# Side-chain changes in a nanobody designed against a phage tail protein

Target, a phage tail protein: MFAAKSTCGFYDPSFQQCIPDDAVEITADEHMVLLEGQGKGKLISWGDDGYPFLTEMPAPSPEQLATVERAWRDSRLSATDSVVARHRDEQEEALGTTLTSEQYVELQTYRRTLRNWPEAGGFPLSEHRPPAPTWLSTLPQ

Starting nanobody (the binder, numbered sequentially): QVQLQESGGGLVQAGGSLRLSCAASGSIDNDYRMTWYRQAPGKQREWVATMPVSGGPRYASSVEGRFTLSRDNAKNTVYLQMNSLKPEDTAVYYCNLVDLQEQYWGQGTQVTVSS

Structure prediction before any mutation:
């Protein structure tokens, strides 16, 4: 089994005739360990000696985490816009509403908490995301 | 866990020789790659030589023909024989071991080549 830094690839000479000139020999066990690590979310990096090795994914910066959390917040606000619009249309028609008055207040509170998520003490850690009302996932449509 | 211990550094005159050792202790098997790096003051760390799991040793062009790797599997030790030493070889020499997915580093040994 061969590994080539120039292509970041693995080559089996039994099945492949074009192997890069910079290729180095690795064992079948080395190749399997590299693939297993990659499947578990590690990166294959390449040393100055041409040999591959596993490294951890770099931790995201606070700025990168903040970008992700703002996008998530915007997605949640967008996903609930139609629920708000539907409730207001139903009130105007006076035919009964899908949400109770209490559920609508919970929804508006949730949306306010979402808008303020970047100011929360747990931001930008995803485990501290504002929880949605439990009934929101059970709505028809 | 694996610990690495470099030894054999010191002060030598240009043209002289030193033999560095990197001894690995702990829970390892014989399927490991061991690599020497060096770092001179104010410079980036540079690759020197690699003893792979399979195949023969490999060398950076700056040391090829002067440095020789060998391995004693019974002692889990890799040796770097450094001949025809130059002042440019002055650096802290580090060993690195890759055992399956794990990497280990030694603390380094100082080599000083006087003119």
């Amino acid at each position: 089994m061969f590994a080539a830094k120039s292509t970041c690839g693995f080559y089996d000479p039994s099945f492949q005739q074009c192997i890069p000139d910079d290729a180095v020999e690795i064992t079948a066990d080395e190749h399997m360990v590299l693939l297993e690590g990659q499947g578990k979310g590690k990166l294959i990096s390449w040393g100055d000696d041409g040999y591959p090795f596993l490294t951890e994914m770099p931790a995201p910066s606070p700025e990168q985490l903040a970008t992700v959390e703002r996008a998530w917040r915007d997605s949640r606000l967008s996903a609930t816009d139609s629920v708000v619009a539907r409730h207001r249309d139903e009130q105007e028609e006076a035919l009964g509403t899908t949400l109770t008055s209490e559920q609508y207040v919970e929804l508006q509170t949730y949306r306010r908490t979402l808008r303020n998520w970047p100011e929360a003490g747990g931001f930008p850690l995803s485990e501290h995301r504002p929880p949605a009302p439990t009934w929101l996932s059970t709505l028809p449509q | 866990q694996v610990q690495l211990q470099e030894s054999g550094g010191g002060l030598v005159q240009a043209g002289g020789s030193l033999r560095l050792s990197c001894a690995a202790s702990g829970s390892i098997d014989n399927d490991y790659r061991m690599t020497w790096y060096r770092q001179a003051p104010g410079k980036q760390r540079e690759w020197v030589a690699t003893m792979p799991v399979s195949g023969g040793p490999r060398y950076a062009s700056s040391v090829e023909g002067r440095f020789t790797l060998s391995r004693d599997n019974a002692k889990n030790t890799v040796y770097l024989q450094m001949n025809s030493l130059k002042p440019e070889d002055t650096a802290v020499y580090y060993c690195n071991l890759v055992d399956l997915q794990e990497q280990y580093w030694g603390q380094g040994t100082q080599v000083t080549v006087s003119s």

All structures and binding effects described here were computed rather than measured.

## Asp31Asn and Asp99Tyr

Binder Asp31, in CDR1, lay near the like-charged target Asp29, while Asp99, in CDR3, had no stable contact. Predicted affinity increased, and both changes were kept. Neither new residue engaged the target steadily, but binder Gln101 gained packing against target Leu34 and a backbone hydrogen bond with Leu54, while binder Leu100 left target Val33. Relief of charge repulsion may have contributed, although neither change was tested alone.

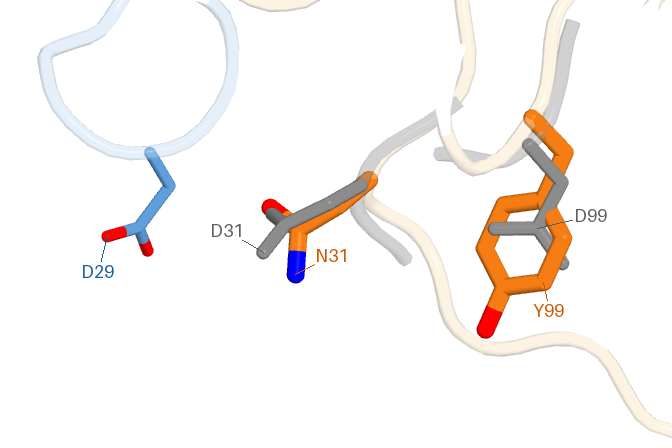
Asp31Asn and Asp99Tyr with target Asp29; old side chains are gray, new ones orange and target residues blue. Throughout, dashed lines are the polar contacts of just the one model drawn; the text counts only contacts that most of the models share.

## Thr35Lys and Thr50Asn

Binder Thr35 (CDR1) and Thr50 (CDR2) both hydrogen-bonded to target Asp49, and Thr50 also rested against Asp49 and Tyr51. The mutant ranked far worse than the best design so far. It could not be placed reliably, perhaps because the threonines' polar contacts were disturbed.

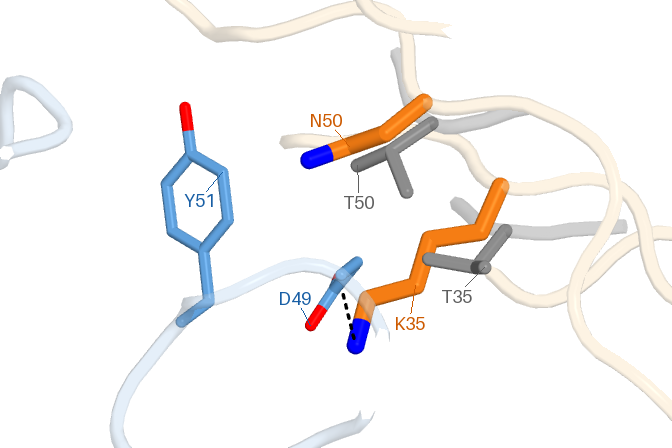
Thr35Lys and Thr50Asn with target Asp49 and Tyr51.

## Arg33Met and Val98Trp

Binder Arg33 (CDR1) formed a salt bridge with target Glu30, lay against Tyr51 and hydrogen-bonded to the target Pro52 backbone; Val98 (CDR3) touched target Phe53. Predicted affinity decreased sharply, and no dependable complex emerged. Methionine lacks arginine's charge and hydrogen-bond donors, and tryptophan may have been too bulky.

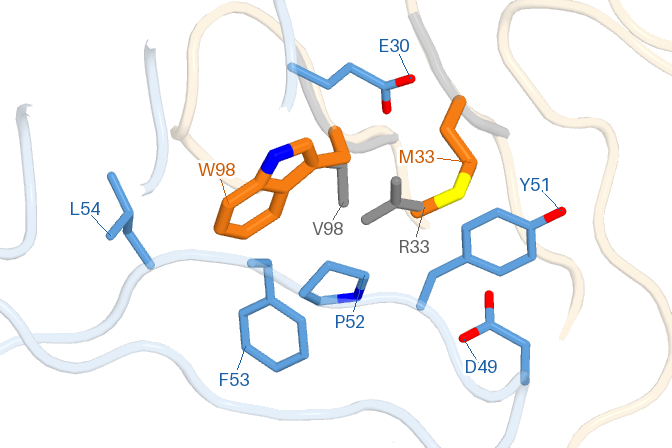
Arg33Met and Val98Trp, overlaid on the earlier pose, with target Glu30, Tyr51 and Phe53.

## Thr35Arg and Ser54Tyr

Binder Thr35 hydrogen-bonded to target Asp49, while Ser54 (CDR2) grazed target Glu25 and Thr27. The pair was predicted to be neutral and was not kept. Arg35 formed a salt bridge with Asp49, Tyr54 covered target Glu25, Ile26 and Thr27, and binder Leu100 reached target Asp29. Binder Arg33, Thr50 and Val53 each lost an interaction, possibly cancelling these gains.

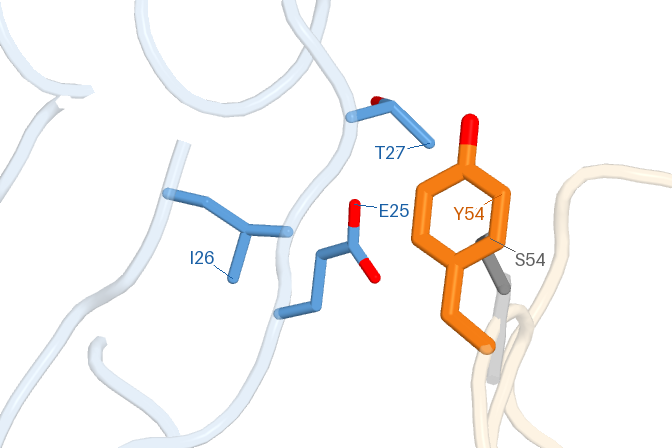
Ser54Tyr with target Glu25, Ile26 and Thr27.

## Arg33Ser and Pro52Arg

Binder Arg33 paired with target Glu30 and, like binder Pro52 (CDR2), leaned on target Tyr51. The changes were predicted to weaken binding greatly. The pose became uncertain, suggesting that an arginine at position 52 could not substitute for the one removed.

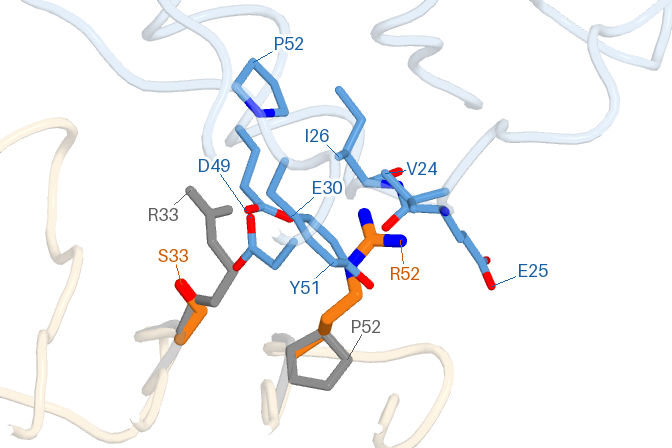
Arg33Ser and Pro52Arg, overlaid on the earlier pose, with target Glu30 and Tyr51.

## Thr50Ser and Gln101Phe

Binder Thr50 contacted target Asp49 and Tyr51; Gln101 (CDR3) sat against target Val33, Leu34 and Leu54. This mutant ranked far worse, with no trustworthy arrangement. The missing threonine methyl group or the rigid phenyl ring could have spoiled the fit.

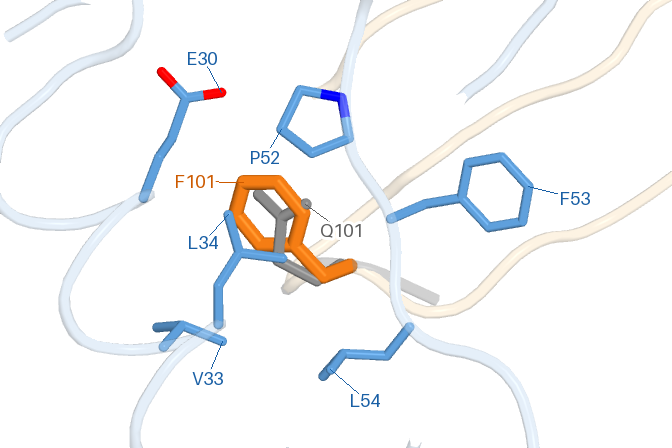
Gln101Phe with target Val33, Leu34 and Leu54.

## Asp29Ser and Glu102Ile

The binder's Asp29 (CDR1) made no lasting contact, and Glu102 (CDR3) only brushed target Lys42. The changes were predicted to strengthen binding and were carried forward. Ser29 still had no steady partner, whereas Ile102 packed against target Leu54 and binder Thr35 settled against target Asp49. Added hydrophobic contact, or less negative charge facing an acidic site, may have helped.

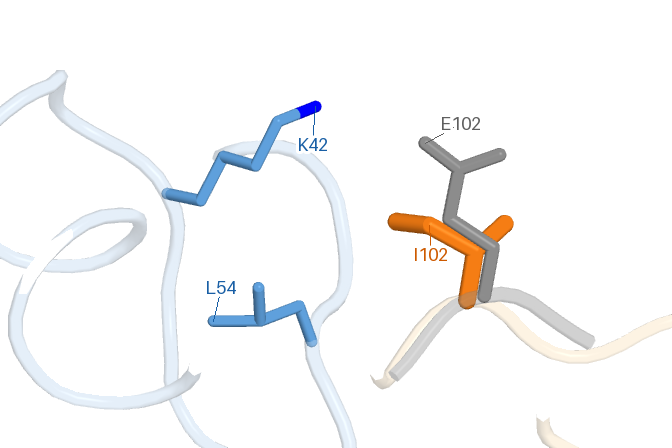
Glu102Ile with target Lys42 and Leu54.

## Thr35Ala and Ser54Ala

Binder Thr35 packed against and hydrogen-bonded to target Asp49, while Ser54 skimmed target Thr27. The mutant ranked better and became the best design so far. Ala54 rested on target Glu25, but Ala35 scarcely reached Asp49. Binder Arg58 lost its hydrogen bond to the Asp49 backbone, and Val98 and Ile102 lost packing against target Phe53 and Leu54, respectively. The contacts did not explain the improvement.

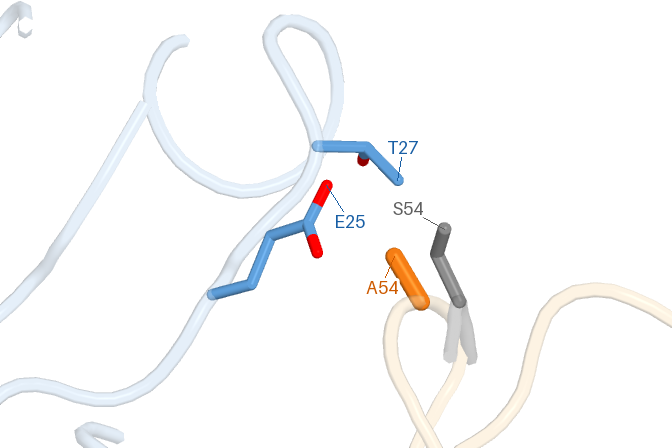
Ser54Ala with target Glu25 and Thr27.

## Thr50Tyr and Ala54Phe

In the binder's CDR2, Thr50 engaged target Asp49 and Tyr51, and Ala54 touched Glu25. A large decrease in predicted affinity followed, leaving the pose unresolved. Because position 54 had accommodated tyrosine in another background, crowding at position 50 seemed the likelier cause.

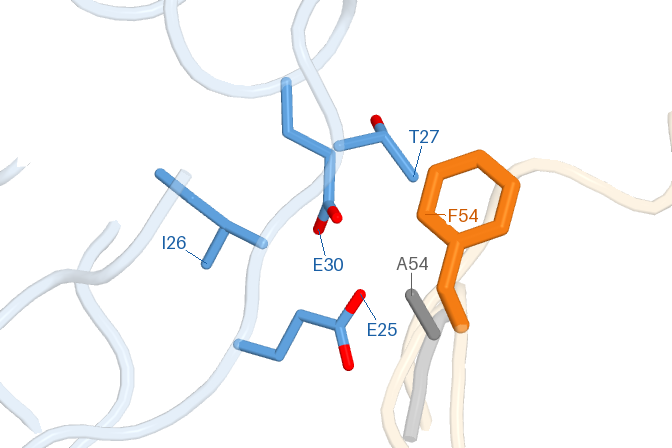
Ala54Phe, overlaid on the earlier pose, with target Glu25, Ile26 and Thr27.

## Pro52Tyr and Ile102Phe

Binder Pro52 lay against target Tyr51, and Ile102 lightly touched target Lys42 and Leu54. The pair was predicted to diminish binding. Tyr52 contacted target Val24, Asp49 and Tyr51, and Phe102 met Lys42. Binder Arg33, however, switched its salt bridge from target Glu30 to Asp49 and lost its hydrogen bond to the target backbone. This rearrangement probably outweighed the added contacts.

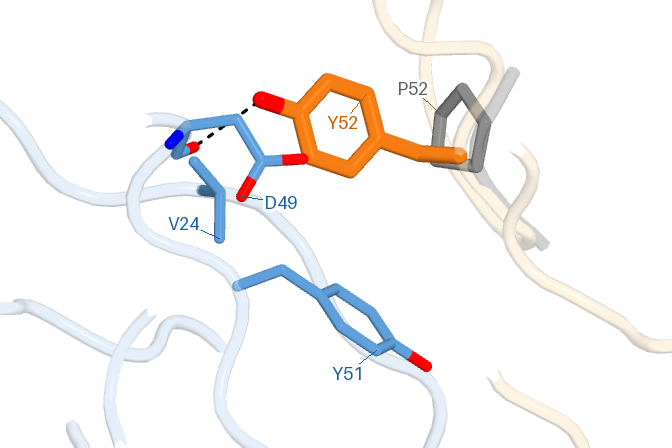
Pro52Tyr with target Val24, Asp49 and Tyr51.

## Ala54Leu and Leu100Ile

Binder Ala54 rested on target Glu25, while Leu100 (CDR3) just reached target Val33. The mutant ranked worse. Binder Leu54 added contact with target Thr27, Ile100 packed against Val33, and binder Val98 regained target Phe53, so the contacts offered no clear reason.

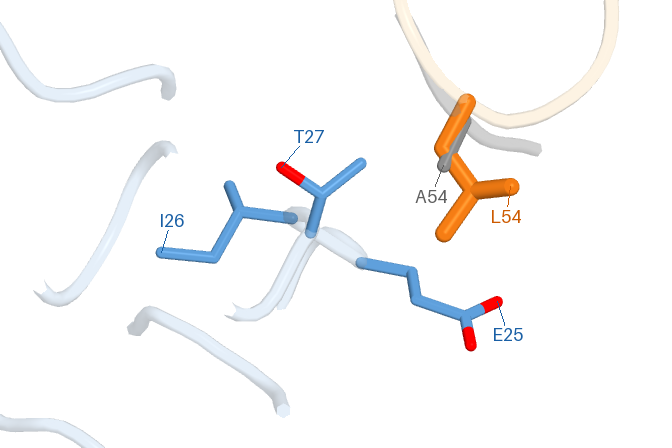
Ala54Leu with target Glu25, Ile26 and Thr27.

## Arg33Trp and Val53Arg

Binder Arg33 supplied the salt bridge to target Glu30, and Val53 (CDR2) nestled against target Thr27 and Glu30. The changes were predicted to be strongly deleterious. No credible complex was obtained, plausibly because tryptophan could not maintain the ion pair and arginine overfilled the valine's space.

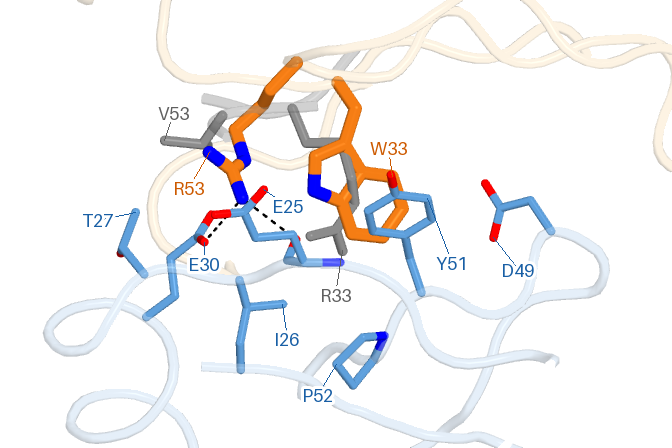
Arg33Trp and Val53Arg with target Thr27, Glu30 and Tyr51.

## Gln101Met and Ile102Glu

Binder Gln101 contacted target Val33, Leu34 and Leu54, while Ile102 grazed target Lys42 and Leu54. Predicted affinity was essentially unchanged, and neither change was kept. Met101 preserved the packing and the backbone hydrogen bond with Leu54 and also reached target Glu30; Glu102 formed a salt bridge with Lys42. Methionine apparently mimicked glutamine's flexible shape, and the ion pair may have only repaid its desolvation cost.

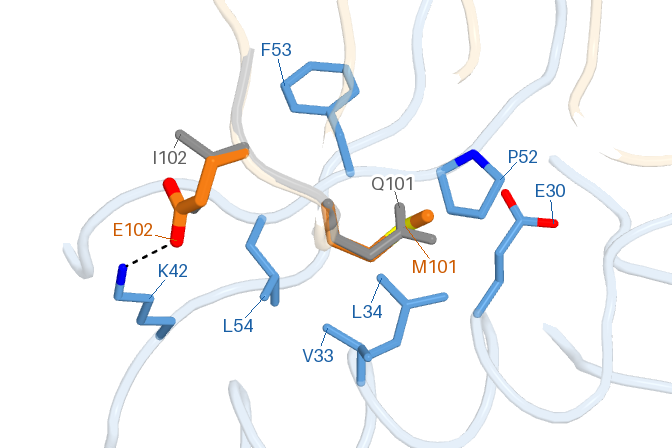
Gln101Met and Ile102Glu with target Val33, Leu34, Lys42 and Leu54.

## Ala54Asp and Leu100Ile

Binder Ala54 touched target Glu25, and Leu100 had marginal contact with target Val33. Predicted affinity decreased. Asp54 merely brushed target Thr27, and Ile100 hardly met Val33. Repulsion from Glu25 was plausible, but Leu100Ile, shared with an earlier lower-ranking mutant, could also have been responsible.

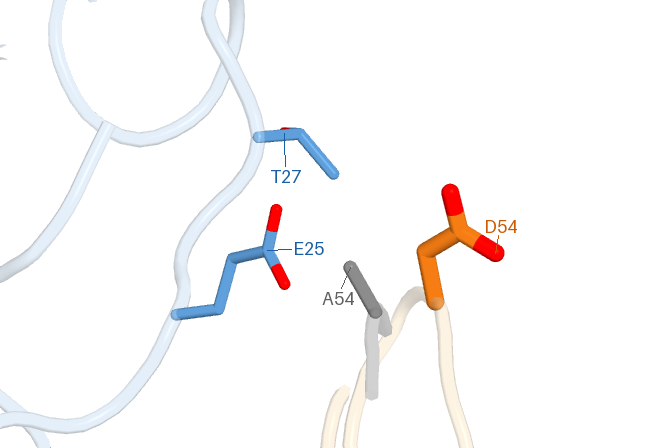
Ala54Asp with target Glu25 and Thr27.

## Arg33Tyr and Arg58Lys

Binder Arg33 engaged target Glu30, Tyr51 and Pro52, while Arg58 (CDR2) lay across target Val24 and Tyr51. The mutant ranked far worse and lacked a well-defined pose. Loss of the salt bridge was a likely cause, although lysine's effect was not isolated.

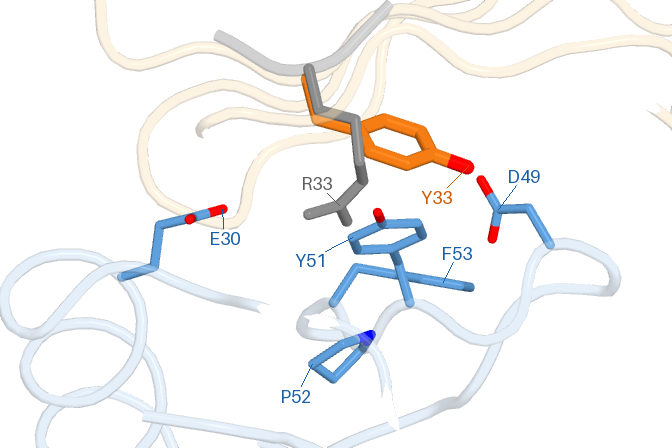
Arg33Tyr, overlaid on the earlier pose, with target Glu30, Tyr51 and Pro52.

## Arg33Leu and Ala35Lys

Binder Arg33 paired with target Glu30, while Ala35 only just reached target Asp49. These changes were predicted to weaken binding severely. The binder's placement was unreliable, suggesting that a nearby positive charge could not reproduce arginine's geometry.

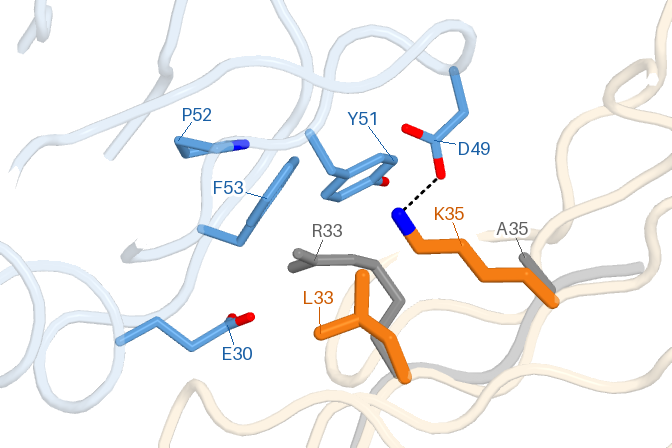
Arg33Leu and Ala35Lys with target Glu30, Asp49 and Tyr51.

## Asp29Ser, Asp31Asn, Thr35Ala, Ser54Ala, Asp99Tyr and Glu102Ile together

The best design overall carried these six changes and ranked far better than the start, although its predicted interface was only moderately confident.

Final sequence: QVQLQESGGGLVQAGGSLRLSCAASGSISNNYRMAWYRQAPGKQREWVATMPVAGGPRYASSVEGRFTLSRDNAKNTVYLQMNSLKPEDTAVYYCNLVYLQIQYWGQGTQVTVSS

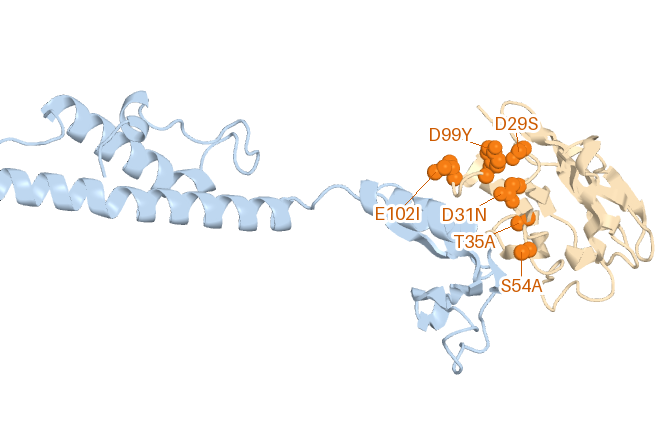
The final complex, with the target pale blue, the binder pale orange and changed side chains as orange spheres.

The predictions favored arginine at binder position 33, joining target Glu30, Tyr51 and the Pro52 backbone. Every mutant lacking it ranked far worse, though each carried a second change. The same held for binder Thr50, a small hydrogen-bonding residue against target Asp49 and Tyr51.

Around this core, compact binder Pro52 and Val53 and the longer Arg58 covered target Val24, Thr27, Glu30 and Tyr51. Binder Trp47, Ala54 and Gln103 met target Asp49, Glu25 and Phe53, respectively. Binder position 101 appeared to suit flexible glutamine or methionine, lying on target Val33 and Leu34 with its backbone bonded to Leu54.

The predictions also tended to favor fewer acidic residues at the binder's periphery. They argued against replacing binder Arg33 or Thr50, and against adding bulk in CDR2, where extra contacts never brought a better ranking.